Student: The target is a nucleotidyltransferase domain-containing protein from bacteria, and the binder is a small designed protein.
Target sequence: MLLRNLSSRRGLQGITEVTTDIILPPEQLELVLSLTRAHLPGVEVLAYGSRVRGNPRRYSDLDLVAFTAPGQSLRANDLREAFEESDLPIRVDLFLWDEIPDSFHRQIEQEYAVLQRAGESVATPTY
Starting binder sequence: ESVKERIPRIAREVKDREKRAKEIYKLLEEEGYSEEARELKKKGGLYSSRGLFEALFIVEEAERQ

The two are predicted to dock like this:
């Protein structure tokens, strides 16, 4: 069921072996996606943590990481505020990749789900 | 196993949030980070990903030296 929300997106069809579902009610996931697309269009955003590992509580946080280009931090702050102002019943913790310690990066790389793929609206993201 | 590797392992393996935080605080105090642990407690502790990441940054910097 959760795969429908991810598999219906353009650009996701070629990576079927890495589909780890985000455990979140569909209406909440749709709101998260809508806000993310509006504030960080074309930016890769991954989910990790309990909602990816398969044991979240009903009100567990949603942990996200974004791979922004330099200068996009204000847009990431706008997205954080949008999550807080929304009707979401859970907290969404959004971090930029370089705000996460190196010693934790490997854990995310081993167990994540894709919320938004890079470059869906822009062909060449910068690093 | 270094401290910067033990903290993520505790966070992954201990499901109870309060017990996880207590184990990480104990580790920090045992490994010479008592003042840093005290400051983390003042900022809301290790119940959030931000607090966990702050603890890891402290340890990573110390171990780099």
Structures and binding effects alike are computed here, judged by how a model rates each interface, and none of them is measured. The first candidate carries p.Glu5Asp and p.Pro8Asp on helix 1, p.Arg17Ser on helix 2 and p.Arg50Tyr on helix 4. Does it retain, exceed or fall short of the baseline's binding?

Tutor: It falls far short, by prediction, so the starting design remains the baseline. There, binder Pro8 packs on the target's Phe104, Arg50 packs on Phe95 but sits near the like-charged Arg80, and Arg17 sits near the like-charged Arg57. Glu5 has no steady contact. The model can't place the variant with confidence. Asp8 puts a charge where a nonpolar residue met an aromatic ring, which may hurt, but four mutations came together.

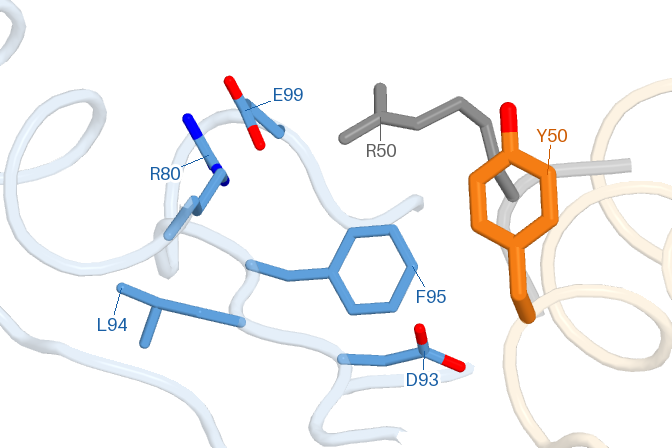
Close-up of p.Arg50Tyr near target residues Arg80, Phe95 and Glu99, with the old side chain gray, the new one orange and the target blue. Dashes in these pictures mark polar contacts in a single prediction; a bond that most other predictions lack is treated as absent in the text.

Student: Next is p.Phe53Met alone, in helix 4. Would it bind the target more weakly than the baseline, or more strongly?

Tutor: Much more weakly, according to the prediction, and the baseline stands. Phe53 lies against the target's Tyr48, Phe95, Ile100, Pro101 and Phe104. With Met53, no reliable placement emerges. Met is also nonpolar, so the loss probably reflects the missing aromatic ring.

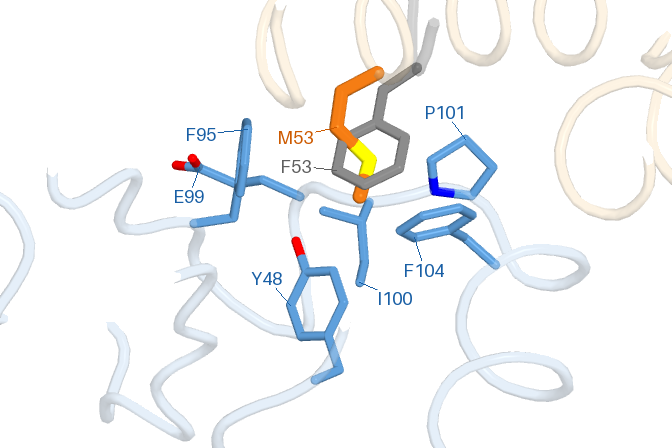
Close-up of p.Phe53Met beside target residues Tyr48, Phe95, Ile100, Pro101 and Phe104.

Student: Now p.Arg17Lys on helix 2, p.Leu46Phe in a loop and p.Ser49Met on helix 4. Is predicted binding increased, decreased or unchanged?

Tutor: Decreased, though not as drastically as with Met53. The baseline is kept. Ser49 hydrogen-bonds to the target's Asp63 and packs on Phe95, and Met49 can't make that hydrogen bond. Arg17 sits near Arg57, a charge that Lys keeps, and Leu46 has no steady contact. The variant's pose is uncertain, so the loss can't be assigned to one mutation.

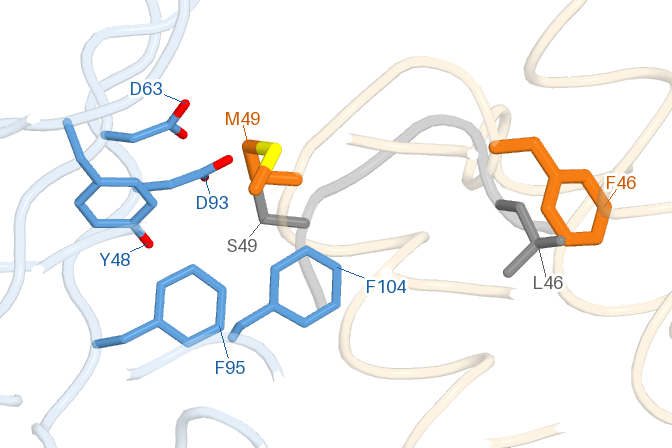
Close-up of p.Ser49Met and p.Leu46Phe, with target residues Asp63, Phe95 and Phe104 among those drawn.

Student: The next candidate combines p.Arg17Lys on helix 2, p.Glu36Lys on helix 3 and p.Phe57Tyr on helix 4. Does it retain, exceed or fall short of the baseline's binding?

Tutor: It is predicted to fall far short, so nothing is carried forward. Phe57 packs on the target's Glu99, Ile100 and Pro101, Arg17 is near Arg57, and Glu36 has no steady contact. Because the model finds no trustworthy pose for the variant, the contacts don't tell us which mutation costs most.

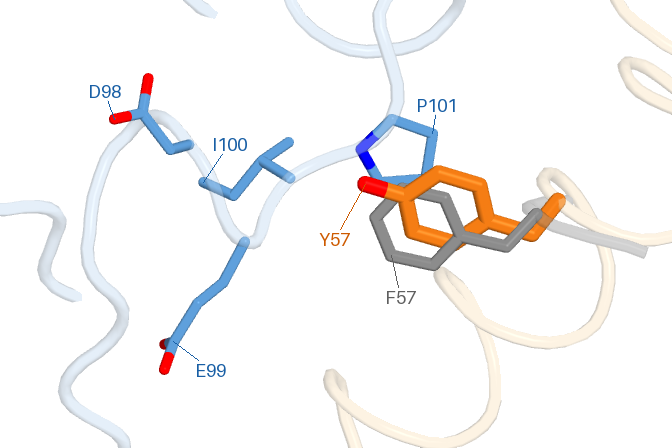
Close-up of p.Phe57Tyr near target residues Glu99, Ile100 and Pro101.

Student: What about p.Phe57Leu by itself? Is it weaker or stronger than the baseline?

Tutor: Weaker, most likely, and by a plain margin. The baseline is unchanged. The ring of Phe57 covers the target's Glu99, Ile100 and Pro101, whereas Leu57 leaves the predicted complex without a confident arrangement. Leu is nonpolar but smaller and not aromatic, so it probably covers this patch less well.

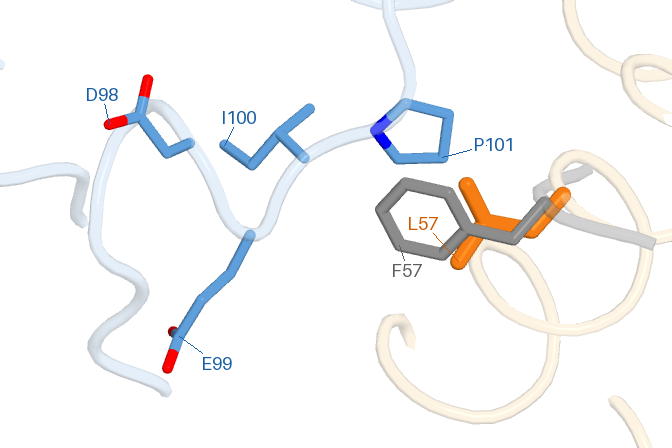
Close-up of p.Phe57Leu beside target residues Glu99, Ile100 and Pro101.

Student: Then p.Pro8Thr on helix 1 comes with p.Ser49Ile, p.Phe53Trp and p.Leu56His on helix 4. How would you classify the effect on binding?

Tutor: Strongly decreased, in the model's view, and the baseline holds. Pro8 and Leu56 both pack on the target's Phe104, and Leu56 also touches Pro101. Phe53 spans Tyr48 to Phe104, while Ser49 bonds to Asp63 and packs on Phe95. None of these contacts can be confirmed in the variant. His56 is more polar than Leu, a likely poor match for Pro101 and Phe104, but the four changes aren't separated.

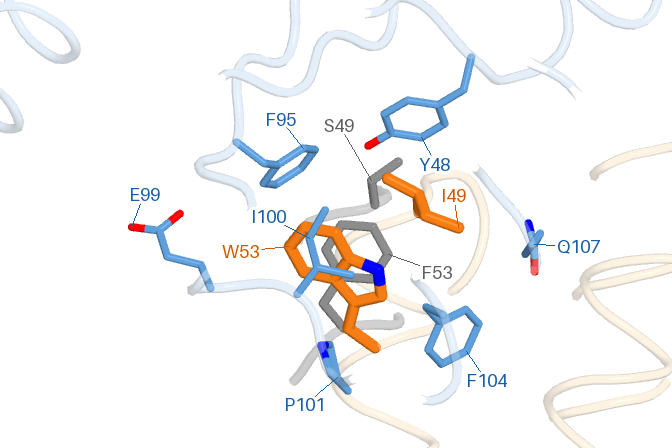
Close-up of p.Phe53Trp and p.Ser49Ile, with target residues Tyr48, Phe95, Pro101 and Phe104 among those drawn.

Student: Take p.Leu56Phe alone, on helix 4. Does it retain, exceed or fall short of the baseline's binding?

Tutor: It falls short, by a plain predicted margin, and the baseline stays. Leu56 packs on the target's Pro101 and Phe104, but with Phe56 the model is unsure how the partners fit. Phe is just as nonpolar but larger, so the space here may be too tight for it.

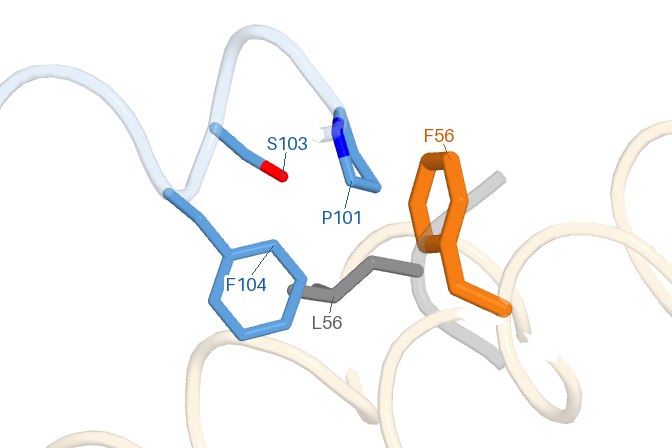
Close-up of p.Leu56Phe near target residues Pro101, Ser103 and Phe104.

Student: This candidate has p.Lys4Leu on helix 1, p.Arg17Lys on helix 2, p.Leu40Val on helix 3 and p.Ser49Met on helix 4. Is it weaker or stronger than the baseline?

Tutor: Stronger, most likely, so all four mutations go into the new baseline. Lys4 has only a faint contact with the target's Ser103, and Leu4 packs on it. Met49 gives up the hydrogen bond to Asp63 but packs on both Phe95 and Phe104. Lys17 is no longer near Arg57, and position 40 touches nothing before or after. More nonpolar contact may explain the gain, though no single mutation can take the credit.

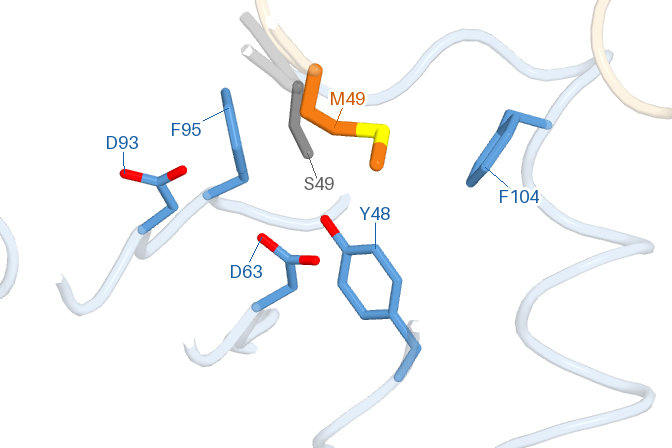
Close-up of p.Ser49Met near target residues Asp63, Phe95 and Phe104.

Student: On that baseline, p.Phe57Tyr is tried alone. Is predicted binding increased, decreased or unchanged?

Tutor: Decreased, by a plain margin, and the baseline keeps Phe57. Tyr57 gains a hydrogen bond to the backbone of the target's Glu99 and still packs on Pro101, but loses its packing on Glu99 and Ile100. Elsewhere, Met49 loses Phe95 and Glu60 loses its hydrogen bond to the backbone of Asp102. The new polar contact probably doesn't repay those losses.

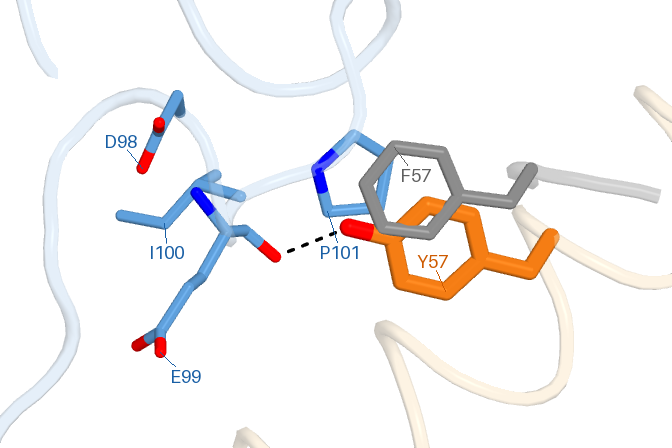
Close-up of p.Phe57Tyr near target residues Glu99, Ile100 and Pro101.

Student: Next come p.Arg12Lys on helix 1 and p.Phe53Lys with p.Phe57Lys on helix 4. Does the trio retain, exceed or fall short of the baseline's binding?

Tutor: It falls far short in the prediction, and the baseline remains. Arg12 hydrogen-bonds to and packs on the target's Gln107, while the two Phe residues cover Phe95, Glu99, Ile100, Pro101 and Phe104. The variant has no dependable pose. Charged Lys side chains are likely poor replacements for aromatic rings on this largely nonpolar surface.

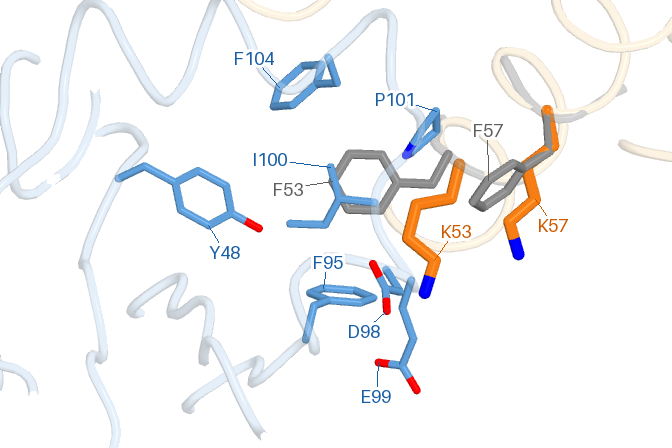
Close-up of p.Phe53Lys and p.Phe57Lys, laid onto the earlier design's pose, near target residues Phe95, Ile100, Pro101 and Phe104.

Student: Now p.Pro8Ile on helix 1, p.Lys19Glu on helix 2 and p.Phe57Tyr on helix 4 arrive together. Would this bind more weakly or more strongly than the baseline?

Tutor: More strongly, it is predicted, and all three join the baseline. Ile8 packs on the target's Ser103 as well as Phe104. Tyr57 makes the same contacts as when tried alone, with the backbone of Glu99 and with Pro101, and Glu60 now packs on Ser103. Position 19 has no steady contact either way. Since Tyr57 alone fell short, the gain seems to depend on its partners, but which one matters isn't isolated.

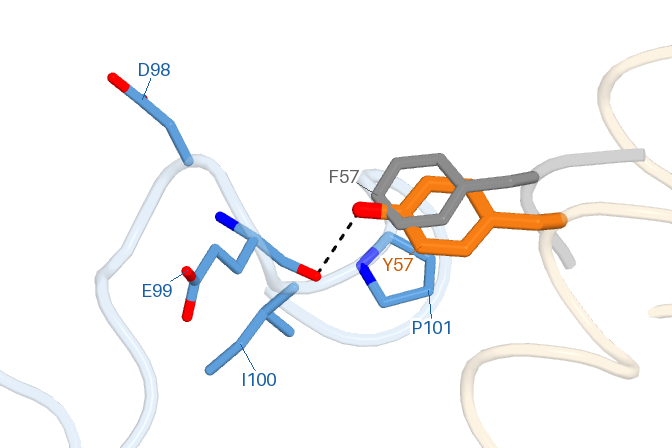
Close-up of p.Phe57Tyr near target residues Glu99, Ile100 and Pro101.

Student: The following candidate changes only helix 4, with p.Arg50Lys, p.Phe53Met and p.Glu60Lys. How would you classify its effect on binding?

Tutor: Decreased, and heavily, by prediction. The baseline is untouched. Arg50 packs on the target's Phe95, and Phe53 covers Tyr48 through Phe104. Glu60 hydrogen-bonds to Ser103 and to the backbone of Asp102 and Ser103. The model places none of the replacements confidently. Met53 alone was already very costly on the starting design, so it may contribute here, as may the reversed charge at position 60.

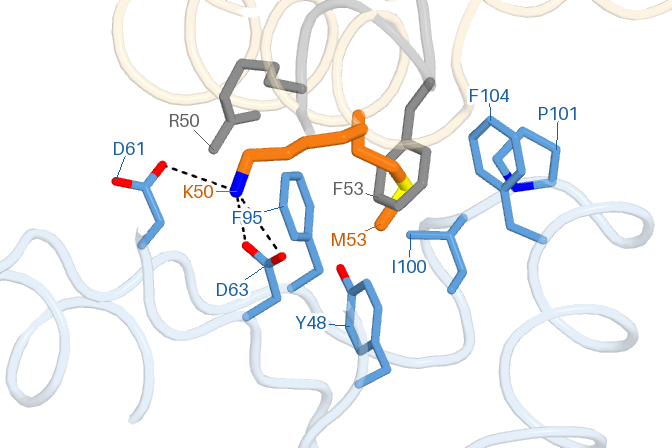
Close-up of p.Phe53Met and p.Arg50Lys, with target residues Tyr48, Phe95, Pro101 and Phe104 among those drawn.

Student: Then p.Lys15Leu in a loop, p.Lys17Asn on helix 2, and p.Leu52Ile and p.Leu56Gly on helix 4. Does it retain, exceed or fall short of the baseline's binding?

Tutor: It falls far short, as modelled, so the baseline carries on. Lys15 hydrogen-bonds to the target's Asn55, Lys17 forms a salt bridge with Asp61, and Leu52 and Leu56 pack on Phe104. The variant's placement is too uncertain to show what survives. Gly56 has almost no side chain to cover Pro101 and Phe104, a likely cost, and Asn17 lacks the charge for the salt bridge, but the shares can't be divided.

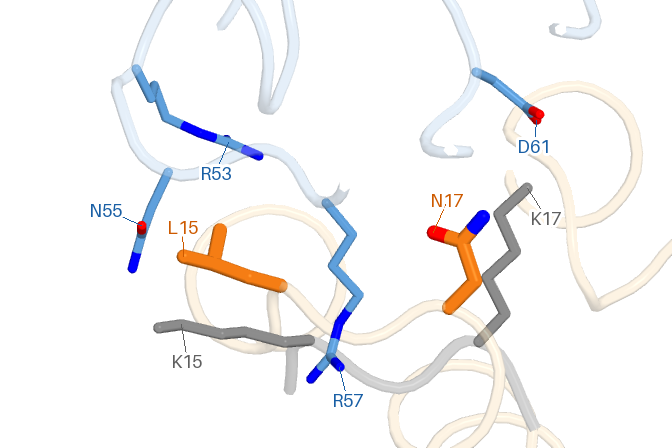
Close-up of p.Lys15Leu and p.Lys17Asn near target residues Arg53, Asn55, Arg57 and Asp61.

Student: Next, p.Ile8Lys on helix 1 with p.Phe53Tyr and p.Leu56Arg on helix 4. Weaker or stronger than the baseline?

Tutor: Far weaker, most likely, and the baseline stays put. Ile8, Phe53 and Leu56 all pack on the target's Phe104, and the model can't settle on a pose once they change. Two of the replacements bring charge to a nonpolar contact, which probably hurts. The effect of Tyr53 can't be read separately.

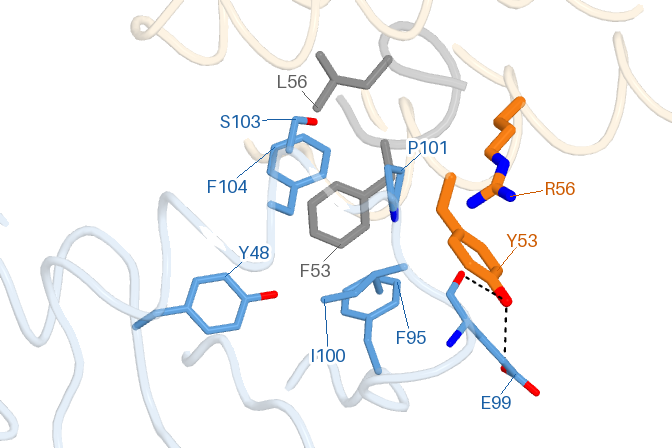
Close-up of p.Phe53Tyr and p.Leu56Arg, with target residues Phe95, Ile100, Pro101 and Phe104 among those drawn.

Student: Here p.Leu46Phe is alone, in the loop before helix 4. Is predicted binding increased, decreased or unchanged?

Tutor: Increased, so Phe46 enters the baseline. Neither Leu46 nor Phe46 has a steady contact with the target. Ile8 even loses its packing on the target's Ser103, and Phe53 loses Tyr48. The contacts don't explain this gain.

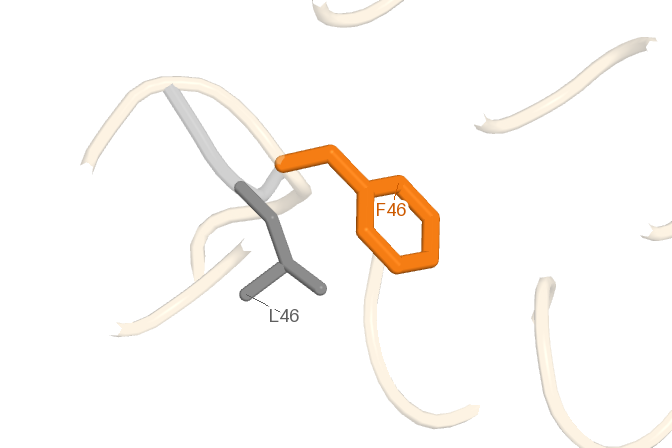
Close-up of p.Leu46Phe, with no target residue close enough to be drawn.

Student: The next set is p.Ile8Leu on helix 1, p.Lys15Trp in a loop, and p.Met49Tyr and p.Phe53Trp on helix 4. Does it retain, exceed or fall short of the baseline's binding?

Tutor: It falls far short, by prediction, and the baseline is retained. Ile8 packs on the target's Phe104 and Gln107, Met49 on Tyr48 and Phe95, and Phe53 on Phe95, Ile100, Pro101 and Phe104. Lys15 makes only slight contact. The variant yields no confident complex. Three of the new side chains are bulky aromatics, so crowding is possible, but the result doesn't single one out.

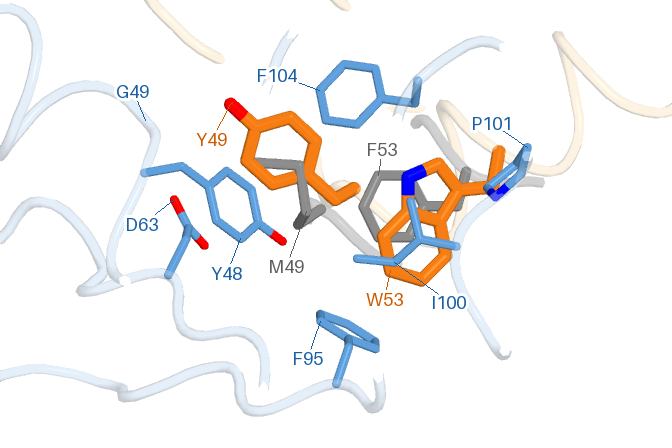
Close-up of p.Phe53Trp and p.Met49Tyr, with target residues Tyr48, Phe95, Pro101 and Phe104 among those drawn.

Student: Now p.Glu5Asp on helix 1, p.Ala21Gly on helix 2 and p.Tyr47Ser in a loop. Weaker or stronger than the baseline?

Tutor: Stronger, it is predicted, and all three are carried forward. None of these positions steadily touches the target before or after, and Ile8 loses its packing on the target's Phe104. The interface gives no reason for the improvement, and the mutations weren't separated.

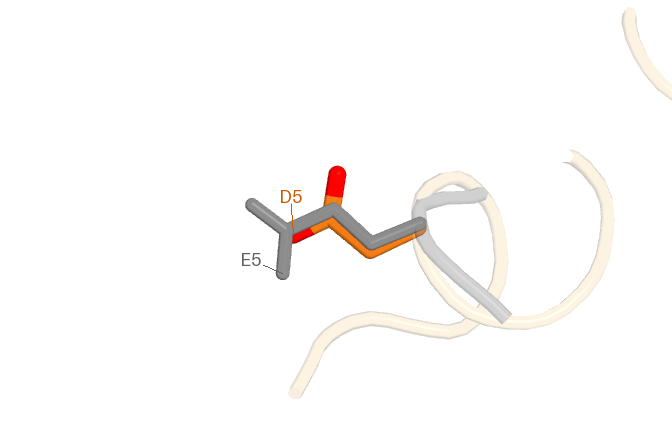
Close-up of p.Glu5Asp, with no target residue close enough to be drawn.

Student: This one has p.Ile8Met on helix 1, p.Asp16Glu in a loop and p.Glu60Gln on helix 4. How would you classify its effect on binding?

Tutor: Decreased, by a large predicted margin, so the baseline is kept. There are gains: Met8 packs on the target's Phe104 as well as Gln107, and Glu16 forms a salt bridge with Arg57. But Gln60 loses packing on Pro101 and the hydrogen bond to the backbone of Asp102, though it still bonds to Ser103. Arg12 also loses its salt bridge with Glu111. Those losses probably outweigh the gains.

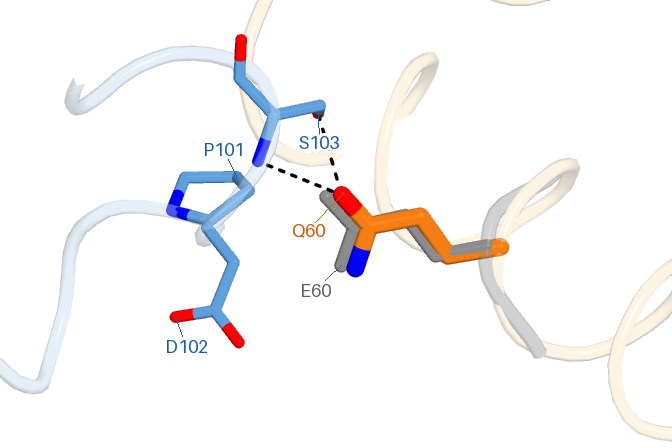
Close-up of p.Glu60Gln near target residues Pro101, Asp102 and Ser103.

Student: Consider p.Ile8Arg and p.Glu13Gln on helix 1 with p.Met49Ser and p.Tyr57Lys on helix 4. Does it retain, exceed or fall short of the baseline's binding?

Tutor: It falls far short, the model predicts, and the baseline stands. Ile8 packs on the target's Gln107, Met49 on Tyr48 and Phe95, and Tyr57 on Pro101 while bonding to the backbone of Glu99. Glu13 has no steady contact. No secure pose is found for the variant. Lys57 lacks the aromatic ring, one likely cost among several.

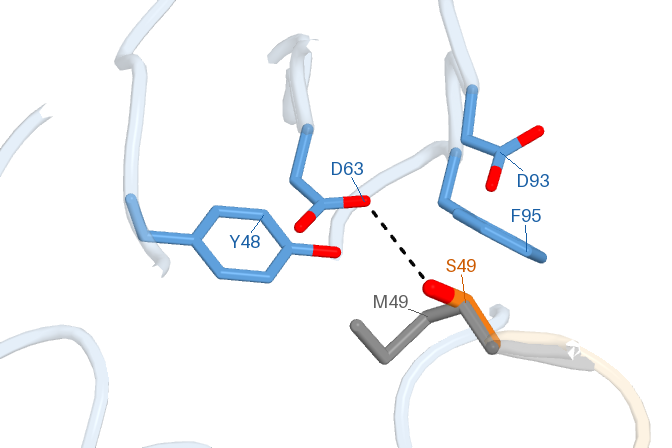
Close-up of p.Met49Ser near target residues Tyr48, Asp63, Asp93 and Phe95.

Student: Which design is best overall?

Tutor: The baseline that gained Asp5, Gly21 and Ser47, on top of the mutations carried forward before them. It is predicted to be far better than the starting design, with a confident interface.
Final binder sequence: ESVLDRIIRIAREVKDKEERGKEIYKLLEEEGYSEEAREVKKKGGFSSMRGLFEALYIVEEAERQ

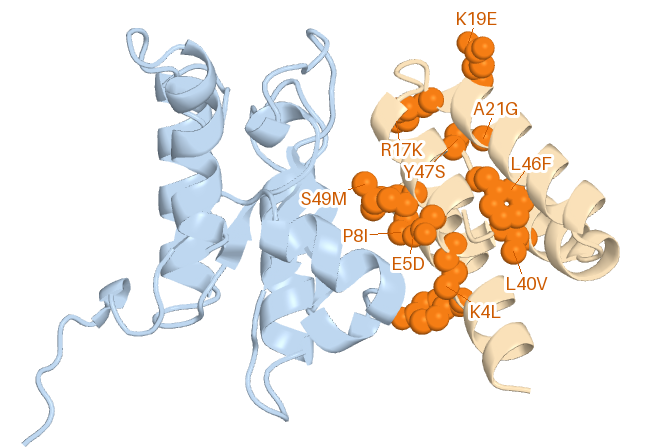
The whole final complex, with the target pale blue, the binder pale orange and the side chains that differ from the start shown as orange spheres.

Student: So what does this target want from a binder?

Tutor: The predictions favor a largely nonpolar helix 4 against the target's Phe95, Ile100, Pro101 and Phe104. Phe53 is the clearest requirement: Met alone is very costly, and every candidate replacing it fell far short. Leu56 also looks well suited, since Phe alone is worse, and His, Gly and Arg appear only in losing combinations. Leu52 packs on Phe104, though its one replacement, Ile, was never tested alone.

Position 57 favors an aromatic. Leu alone is worse, and Lys appears only in heavy losses. Tyr depends on context, losing alone but succeeding beside Ile8 and Glu19. At position 49, Met belongs to a successful combination, yet also to an earlier unsuccessful one, so its value is less certain.

Around that core, polar partners matter. Keeping Glu60 is favored, for its bonds to Ser103 and the backbone of Asp102 and Ser103. Positive charge suits position 17, near Asp61, and position 12, near Glu111, though neither was tested alone. On helix 1, Leu4 and Ile8 add nonpolar contact, also without isolated proof.

What to avoid is charge in the nonpolar patch, and probably extra bulk at position 56. Residues away from the interface still deserve attention: Phe46 alone improves the prediction without touching the target, for reasons the contacts don't reveal.